Mutations in a minibinder designed against a LysR family regulator

The target was a LysR family transcriptional regulator from Gammaproteobacteria, possibly a single domain of it, with this sequence: MEDAENSLSSAAMTPRGRLRVDVPSPLARLILVPALPAFHARYPDIQIDMGVSDRGVDLIGDNVDCVLRGGQITDQSLIARHVGDLQIGVYVAPSYVERLGAPAHPRELQNTDHCIVGFLSSRTSKIDPLVLCSENERIEITGNYVLAVDDGNAYHEAGLVGLGVIALPNYMAAAHQAVGALIPLFTQWRISPMPLYLAFPPNRHVNAKLRVFIDWIVELMEQHVPIANNQ

The site comprised a target strand, neighboring strand residues and loops, and part of a helix. All structures and binding effects described here were computed rather than measured.

The 86-residue binder began with this sequence: DDDDDLFDDLLDILLDLLEDDDERSGKWIFVSKDPSDAARRLFDRLIRELKDRFSNMTVRFVSFEDDDDDDGSSSSFFMLEISRRR

Folding the sequences together gives this model.
């Protein structure tokens, strides 16, 4: 048995077993789960237990095989693959604009009747600030809000119903923007892209099921949220 | 045998990842929150072994302090960025 595995060159290993993964809520709903029928058809002996949250995950303490996460990866020992970049825009619903007008400048979100939808960091229990950069200026917004959530799908819907201005990955906004259900704001300003990593514990061997899952995520992220390149 | 066992395990993991990825470009990142000189020496050994085995490999080693606390308690970590390109 070990010799067959060691001598494999072109023969497919039979990936099988249970994968415990944790992924961000919007990526699960909009990208991963919709693609799972094709993955399951290819690898019918793999079962996926998917934790779906936008909170940070302790790779060791939560006993997961891997996590897909955005942002900083230096808060614990891990091995990671950079699999994508989330380009982020600022958006607002038409119903918000009808009620409050469209703010023309990011500073109008501070100390005015304009408001944001808050996104709660589960690590800090504070609202993530909206940070925008132009050529020579960096602005950090801590605006008023009616609702703050810790889930990206709820955050997205709150923006769609006009509860406030949102900072949303473009892949989430694209269909709504195309039909005018979300209006981009502050397009002369930039939000830093959020890198996506597929990460796992540093002491974990990559078995056949995890390898095919990594390859699948790499392909899938390239299709939907490709790594920003230098051209 | 203690540091050698850890080195062998990490090298085996990295070789598995890098050999399976030789048909595609990608960046692998290994983060260690162990600031010790032993961890540094282990990373130095890993870099040398990887460069010996892969001629088209870019390896970037970064070591820095994470100064996120105000009481002088700092977190040091090592980051090994590994790219291979066809």
């Amino acid at each position: 048995m070990e010799d067959a595995e060691n001598s494999l060159s072109s023969a497919a290993m039979t990936p099988r077993g249970r994968l415990r993964v944790d992924v961000p809520s919007p990526l699960a709903r909009l990208i991963l789960v919709p693609a799972l029928p094709a993955f399951h058809a290819r690898y019918p002996d793999i079962q996926i237990d998917m934790g779906v949250s936008d909170r940070g995950v302790d790779l060791i303490g939560d006993n997961v095989d891997c996590v897909l996460r955005g942002g900083q990866i230096t808060d614990q020992s891990l091995i990671a693959r950079h699999v994508g970049d989330l380009q982020i825009g600022v958006y607002v619903a038409p119903s918000y604009v009808e009620r409050l007008g469209a703010p023309a400048h990011p500073r109008e979100l501070q100390n005015t009747d304009h408001c944001i939808v808050g996104f709660l960091s589960s690590r800090t229990s504070k609202i993530d600030p909206l940070v925008l950069c132009s050529e020579n200026e960096r602005i950090e917004i801590t605006g008023n809000y009616v609702l703050a959530v810790d889930d990206g799908n709820a955050y997205h819907e709150a923006g769609l119903v006009g509860l406030g201005v949102i900072a949303l990955p473009n892949y989430m906004a694209a269909a709504h923007q195309a039909v005018g259900a979300l209006i981009p704001l502050f397009t002369q300003w930039r939000i830093s892209p959020m890198p996506l990593y597929l990460a796992f514990p540093p002491n974990r061997h990559v078995n056949a099921k995890l390898r095919v899952f990594i390859d699948w995520i790499v392909e899938l992220m390239e299709q939907h949220v490709p790594i920003a390149n230098n051209q | 045998d203690d540091d050698d066992d850890l080195f062998d395990d990490l090298l085996d993991i990295l070789l598995d990842l890098l050999e399976d990825d030789d048909e595609r470009s990608g960046k692998w990142i290994f983060v260690s929150k162990d600031p010790s000189d032993a961890a540094r020496r282990l990373f130095d050994r890993l870099i040398r072994e990887l460069k010996d085995r892969f001629s088209n490999m870019t390896v970037r080693f970064v070591s820095f302090e994470d100064d996120d606390d105000d009481d002088g308690s700092s977190s040091s970590f090592f980051m090994l960025e590994i790219s291979r390109r066809r």

In the starting model, the binder's first strand paired with the target, with binder K27, I29 and V31 forming backbone hydrogen bonds to target H82, A80 and L78, respectively. Binder W28 lay against target I79, A80, R81 and F200. From the binder's first helix, I13 met target N203, and L17 met target I79, F200 and V206.

In trial 1, introducing L6E and D21Q into the starting design improved predicted binding. Binder position 6 had no lasting target contact before or after, while the loop mutation D21Q removed a salt bridge to target R81. Binder V31 gained packing against target T74, but the contacts did not clearly explain the improvement. Both mutations were kept.

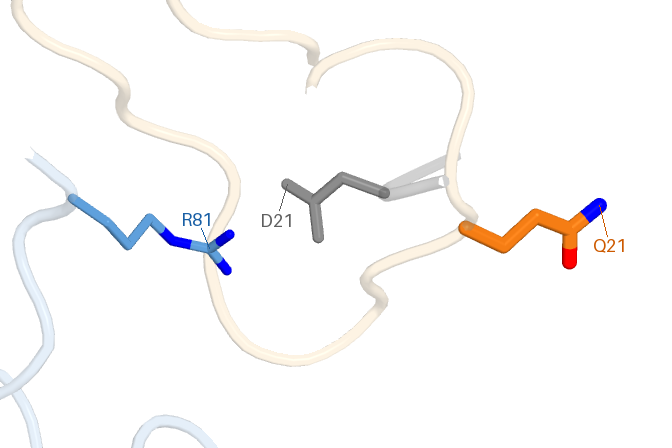
Binder D21Q is shown near target R81, with the old side chain gray, the new one orange and target residues blue. Throughout, dashed lines are the polar contacts of just the one model drawn; the text counts only contacts that most of the models share.

For W28R, in trial 2, predicted binding suffered greatly. The tryptophan had covered target I79, A80, R81, F200 and I214, whereas the variant could not be placed reliably on the target. A positive charge probably suited this largely nonpolar patch poorly, especially beside target R81. The mutation was discarded.

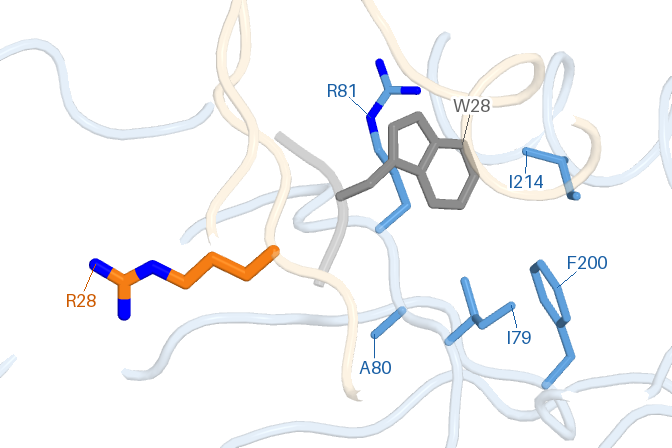
Binder W28R is overlaid on the earlier pose, with target I79, A80, R81, F200 and I214.

In trial 3, D20G and V31A made the design a weaker predicted binder and were dropped. Glycine removed a negative charge near target D215, but may have loosened the binder's first helix. Alanine retained the backbone bond and packing with target L78 but no longer reached target T74, to which binder K33 also lost a hydrogen bond. New hydrogen bonds from binder D16 and Q21 apparently did not compensate.

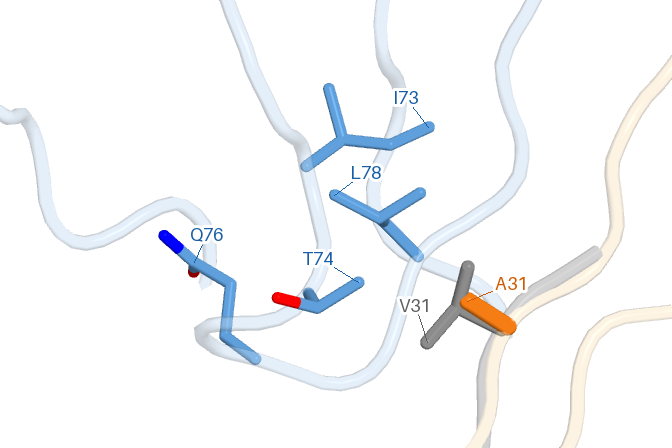
Binder V31A is shown with target I73, T74, Q76 and L78.

When trial 4 introduced D20A and W28I into the best design so far, predicted binding was essentially unchanged. Binder A20 only grazed target R81 and R211, and I28 retained just target R81 among the tryptophan's partners. A smaller nonpolar residue thus seemed tolerable here, although relief of repulsion from target D215 could have masked a cost. Neither mutation was kept.

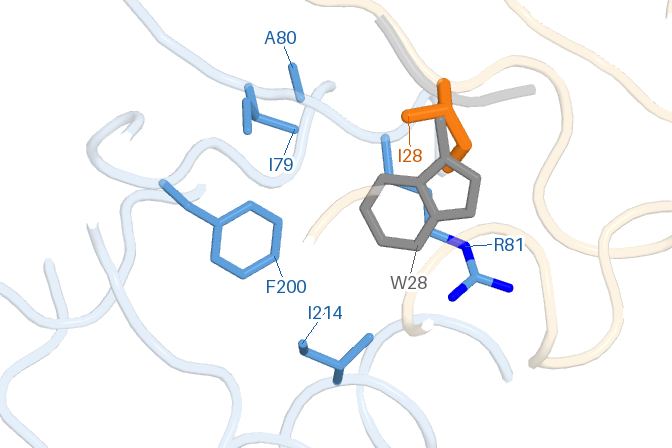
Binder W28I is shown with target I79, A80, R81, F200 and I214.

With S25T and V31A, in trial 5, modelled binding declined, and both were set aside. Binder loop residue S25 had formed a backbone hydrogen bond with target R81, which threonine merely brushed. As in trial 3, binder positions 31 and 33 lost their contacts with target T74. The repetition suggested that alanine was too small at position 31, though it was never tested alone.

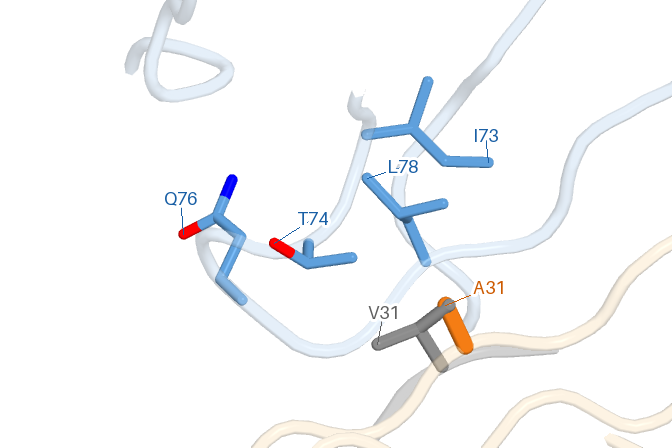
Binder V31A is drawn beside target I73, T74, Q76 and L78.

In trial 6, L10I, K27R, F30L and D69Y rendered the binder more potent in the prediction. Binder R27 preserved the backbone pairing with target H82 and added a hydrogen bond and packing to it, plausibly through arginine's longer reach and flat guanidinium group. Binder L30 held target I79 but lost target P202, while I10 and Y69 had no persistent target contact. All four were carried forward, their separate contributions unresolved.

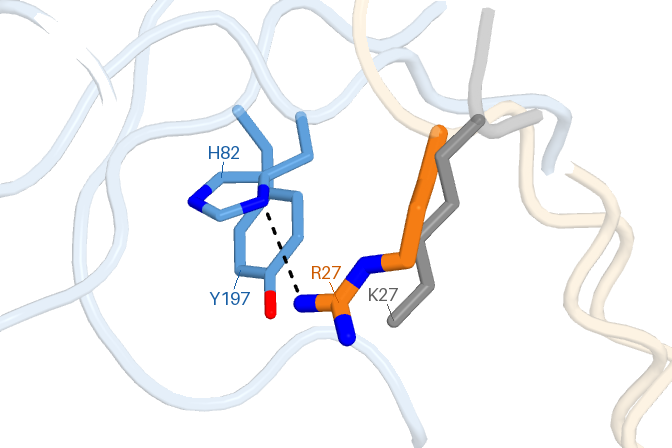
Binder K27R is shown with target H82 and Y197.

When I10H and F77Y were introduced in trial 7, predicted binding weakened. Binder H10, in the first helix, only skimmed target P202 and N203. Binder Y77, in the third strand, rested on target T74 as phenylalanine had, but binder V31 lost its contact there. Added polarity at either position may have been unfavorable, and neither mutation was retained.

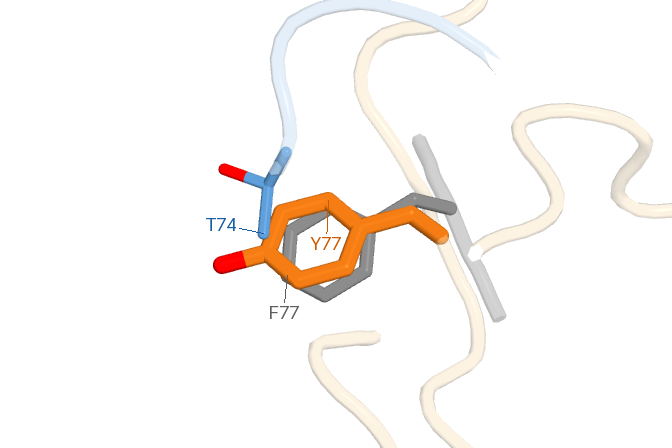
Binder F77Y is shown with target T74.

In the case of D9R, in trial 8, computed binding improved. The aspartate, in the binder's first helix, had made no stable target contact, whereas the longer arginine lay against target N203. Binder D20 also gained a salt bridge to target R211, while approaching the like-charged target D215. The added reach, or a reduced negative charge on this acidic helix, may have helped. D9R was kept.

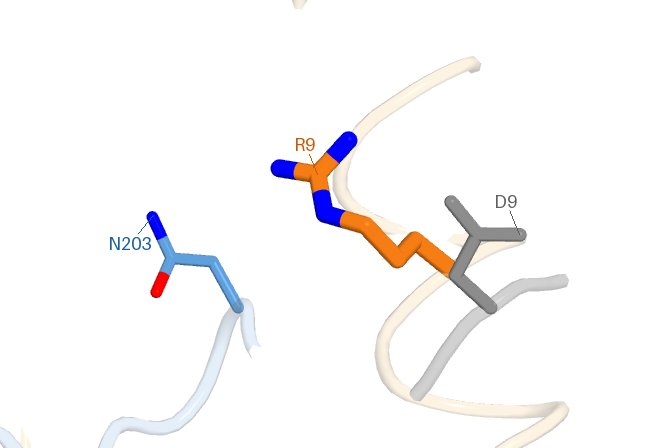
Binder D9R is shown with target N203.

In trial 9, R9Y, L30Y, S32G and M79I left the design a far weaker predicted binder, and all were rejected. Binder R9 and L30 had packed against target N203 and I79, respectively, while S32 and M79 had lightly touched target S77 and T74. No dependable bound arrangement emerged. Crowding by Y30 or a strand loosened by glycine was conceivable, but no single cause could be assigned.

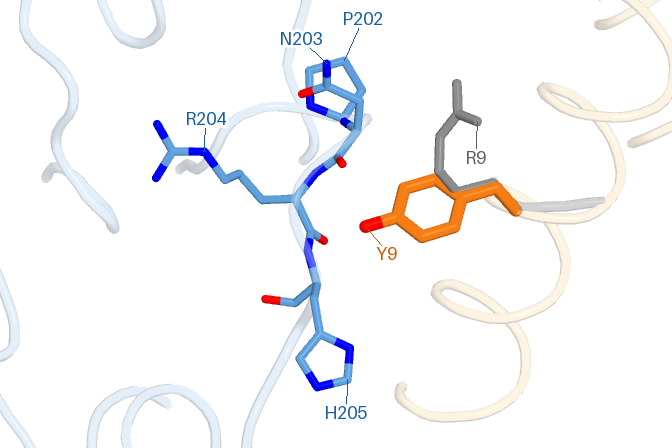
Binder R9Y is overlaid on the earlier pose, with target P202, N203, R204 and H205.

When D20A alone entered the best design so far, in trial 10, predicted binding stayed about the same. Alanine gave up the salt bridge to target R211 but also escaped the nearby charge of target D215, so the two effects may have cancelled. The aspartate remained.

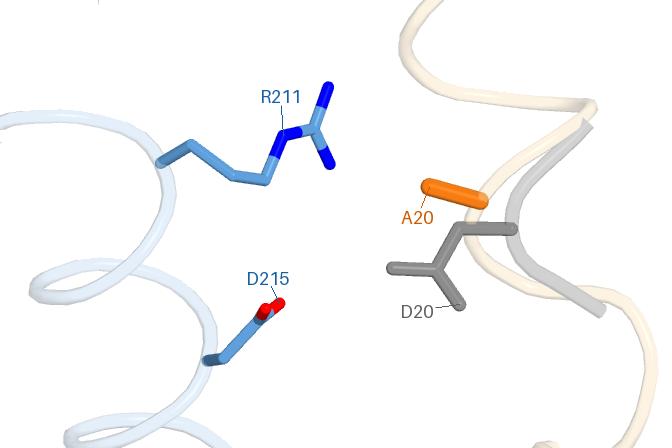
Binder D20A is shown with target R211 and D215.

With I29V and V31I, in trial 11, modelled binding fell sharply. Both binder strand positions kept their backbone bonds, but the shorter V29 lost packing against target I73 and Y197, while the larger I31 met target I73 and T74 and ceased packing on target L78. Binder R27 also lost its extra contacts with target H82. Moving one methyl group along the strand appeared to spoil a close fit, and the pair was discarded.

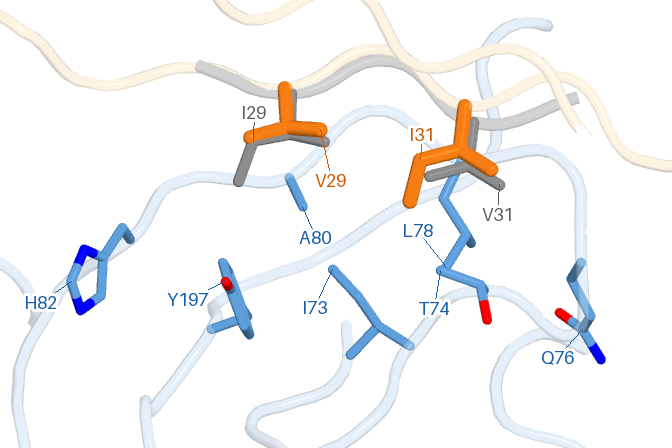
Binder I29V and V31I are shown with target I73, T74, Q76, L78, A80, H82 and Y197.

In trial 12, S32I and N56D made the design a stronger predicted binder, and both were adopted. Binder position 32 still only grazed target S77, and loop position 56 made no regular target contact. Elsewhere, binder I10, I13 and L14 gained packing against target P202, R204 and I79, respectively, while binder R9 lost target N203 and K33 lost target T74 and D75. Isoleucine favors strands and may have helped indirectly by resettling the first helix.

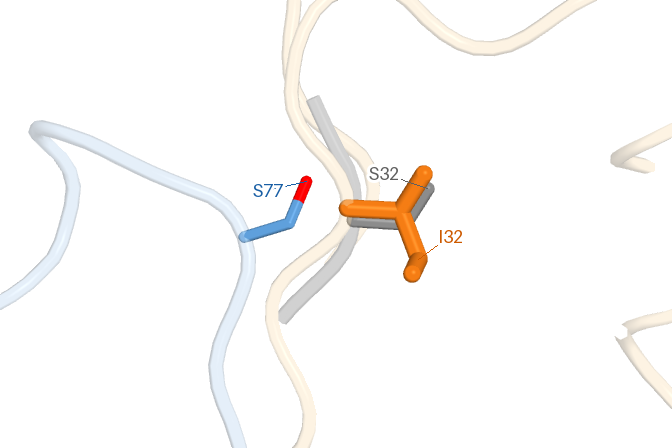
Binder S32I is shown with target S77.

Introducing D67P in trial 13 left computed binding essentially unchanged. Neither residue engaged the target from this binder loop, which probably explained the tolerance, although binder R9 regained contact with target N203. The proline was not kept.

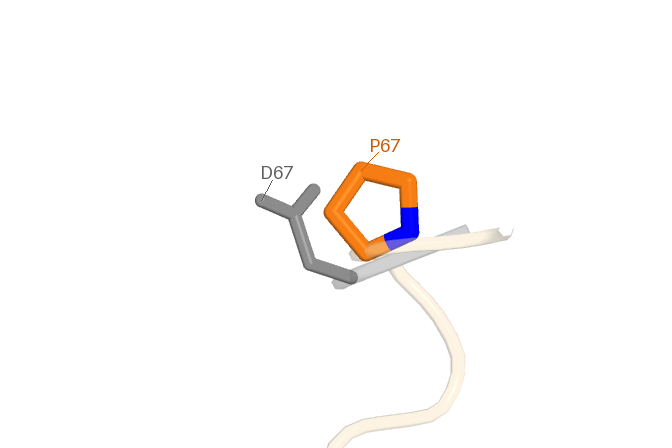
Binder D67P is shown, with no target residue near enough to draw.

For W28I and I47K, in trial 14, predicted binding suffered severely, and both were dropped. Binder I28 again packed only against target R81, and binder I10 and I13 lost their packing on target P202 to R204. Position 47, in the binder's second helix, had no sustained target contact in either form. Since W28I had been tolerated in trial 4, lysine may have disturbed the binder's fold, though the tryptophan could also have mattered more in this later design.

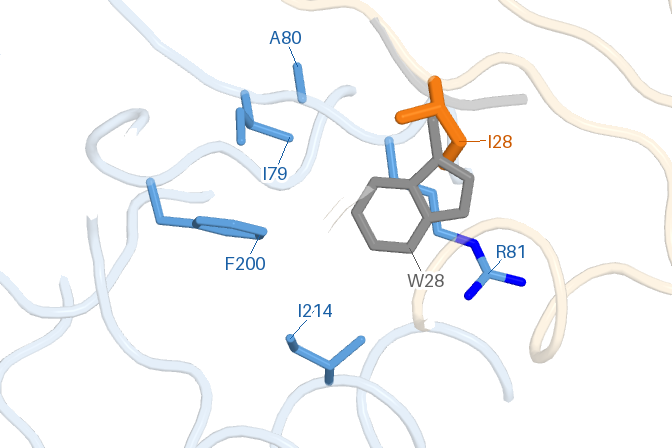
Binder W28I is drawn beside target I79, A80, R81, F200 and I214.

In trial 15, I13V, D16Q, I32D and Y69F rendered the binder far less potent in the prediction, and none was kept. Binder V13 held target N203 but exchanged target R204 for I79, and Q16 traded a salt bridge with target R211 for a hydrogen bond to the backbone of target V206. Binder positions 32 and 69 remained marginal contacts, and I10 lost target P202. The missing salt bridge and aspartate's poor fit to strands were both possible causes.

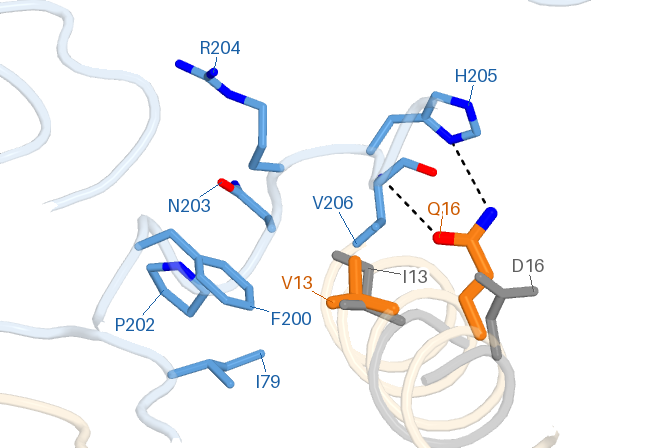
Binder I13V and D16Q are shown with target I79, F200 and P202 to V206.

The best design overall came from trial 12 and was predicted to bind far better than the start, with a confidently modelled interface. It carried L6E, D9R, L10I, D21Q, K27R, F30L, S32I, N56D and D69Y: DDDDDEFDRILDILLDLLEDQDERSGRWILVIKDPSDAARRLFDRLIRELKDRFSDMTVRFVSFEDDDYDDGSSSSFFMLEISRRR

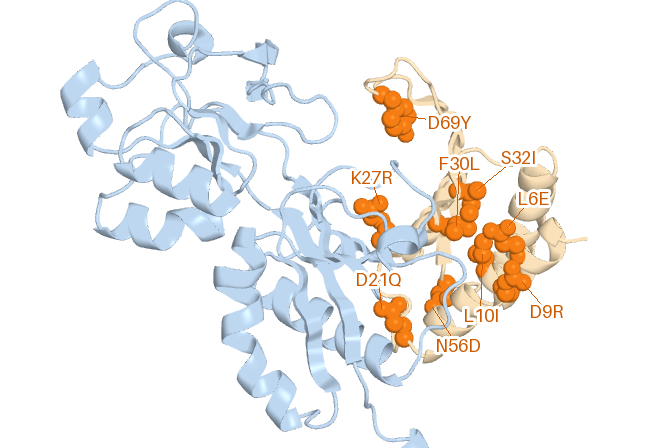
The final complex is shown with the target pale blue, the binder pale orange and side chains that differ from the start as orange spheres.

Overall, the predictions favored a binder strand paired with target L78, A80 and H82. Along it, they favored arginine at position 27 against target H82, a nonpolar residue such as tryptophan at 28, isoleucine at 29 against target I73 and Y197, and valine at 31 against target L78. In the first helix, the favored design placed aliphatic residues at 10, 13, 14 and 17 against target I79, F200 and the P202 to V206 loop, with aspartate at 16 facing target R211. Arginine was preferred to aspartate at binder position 9, whereas positions 20 and 67 tolerated the single substitutions tried. The predictions argued against arginine at binder position 28 and, less certainly because the mutations came in groups, against resizing 29 or 31, placing glycine or aspartate at 32, or putting lysine at 47.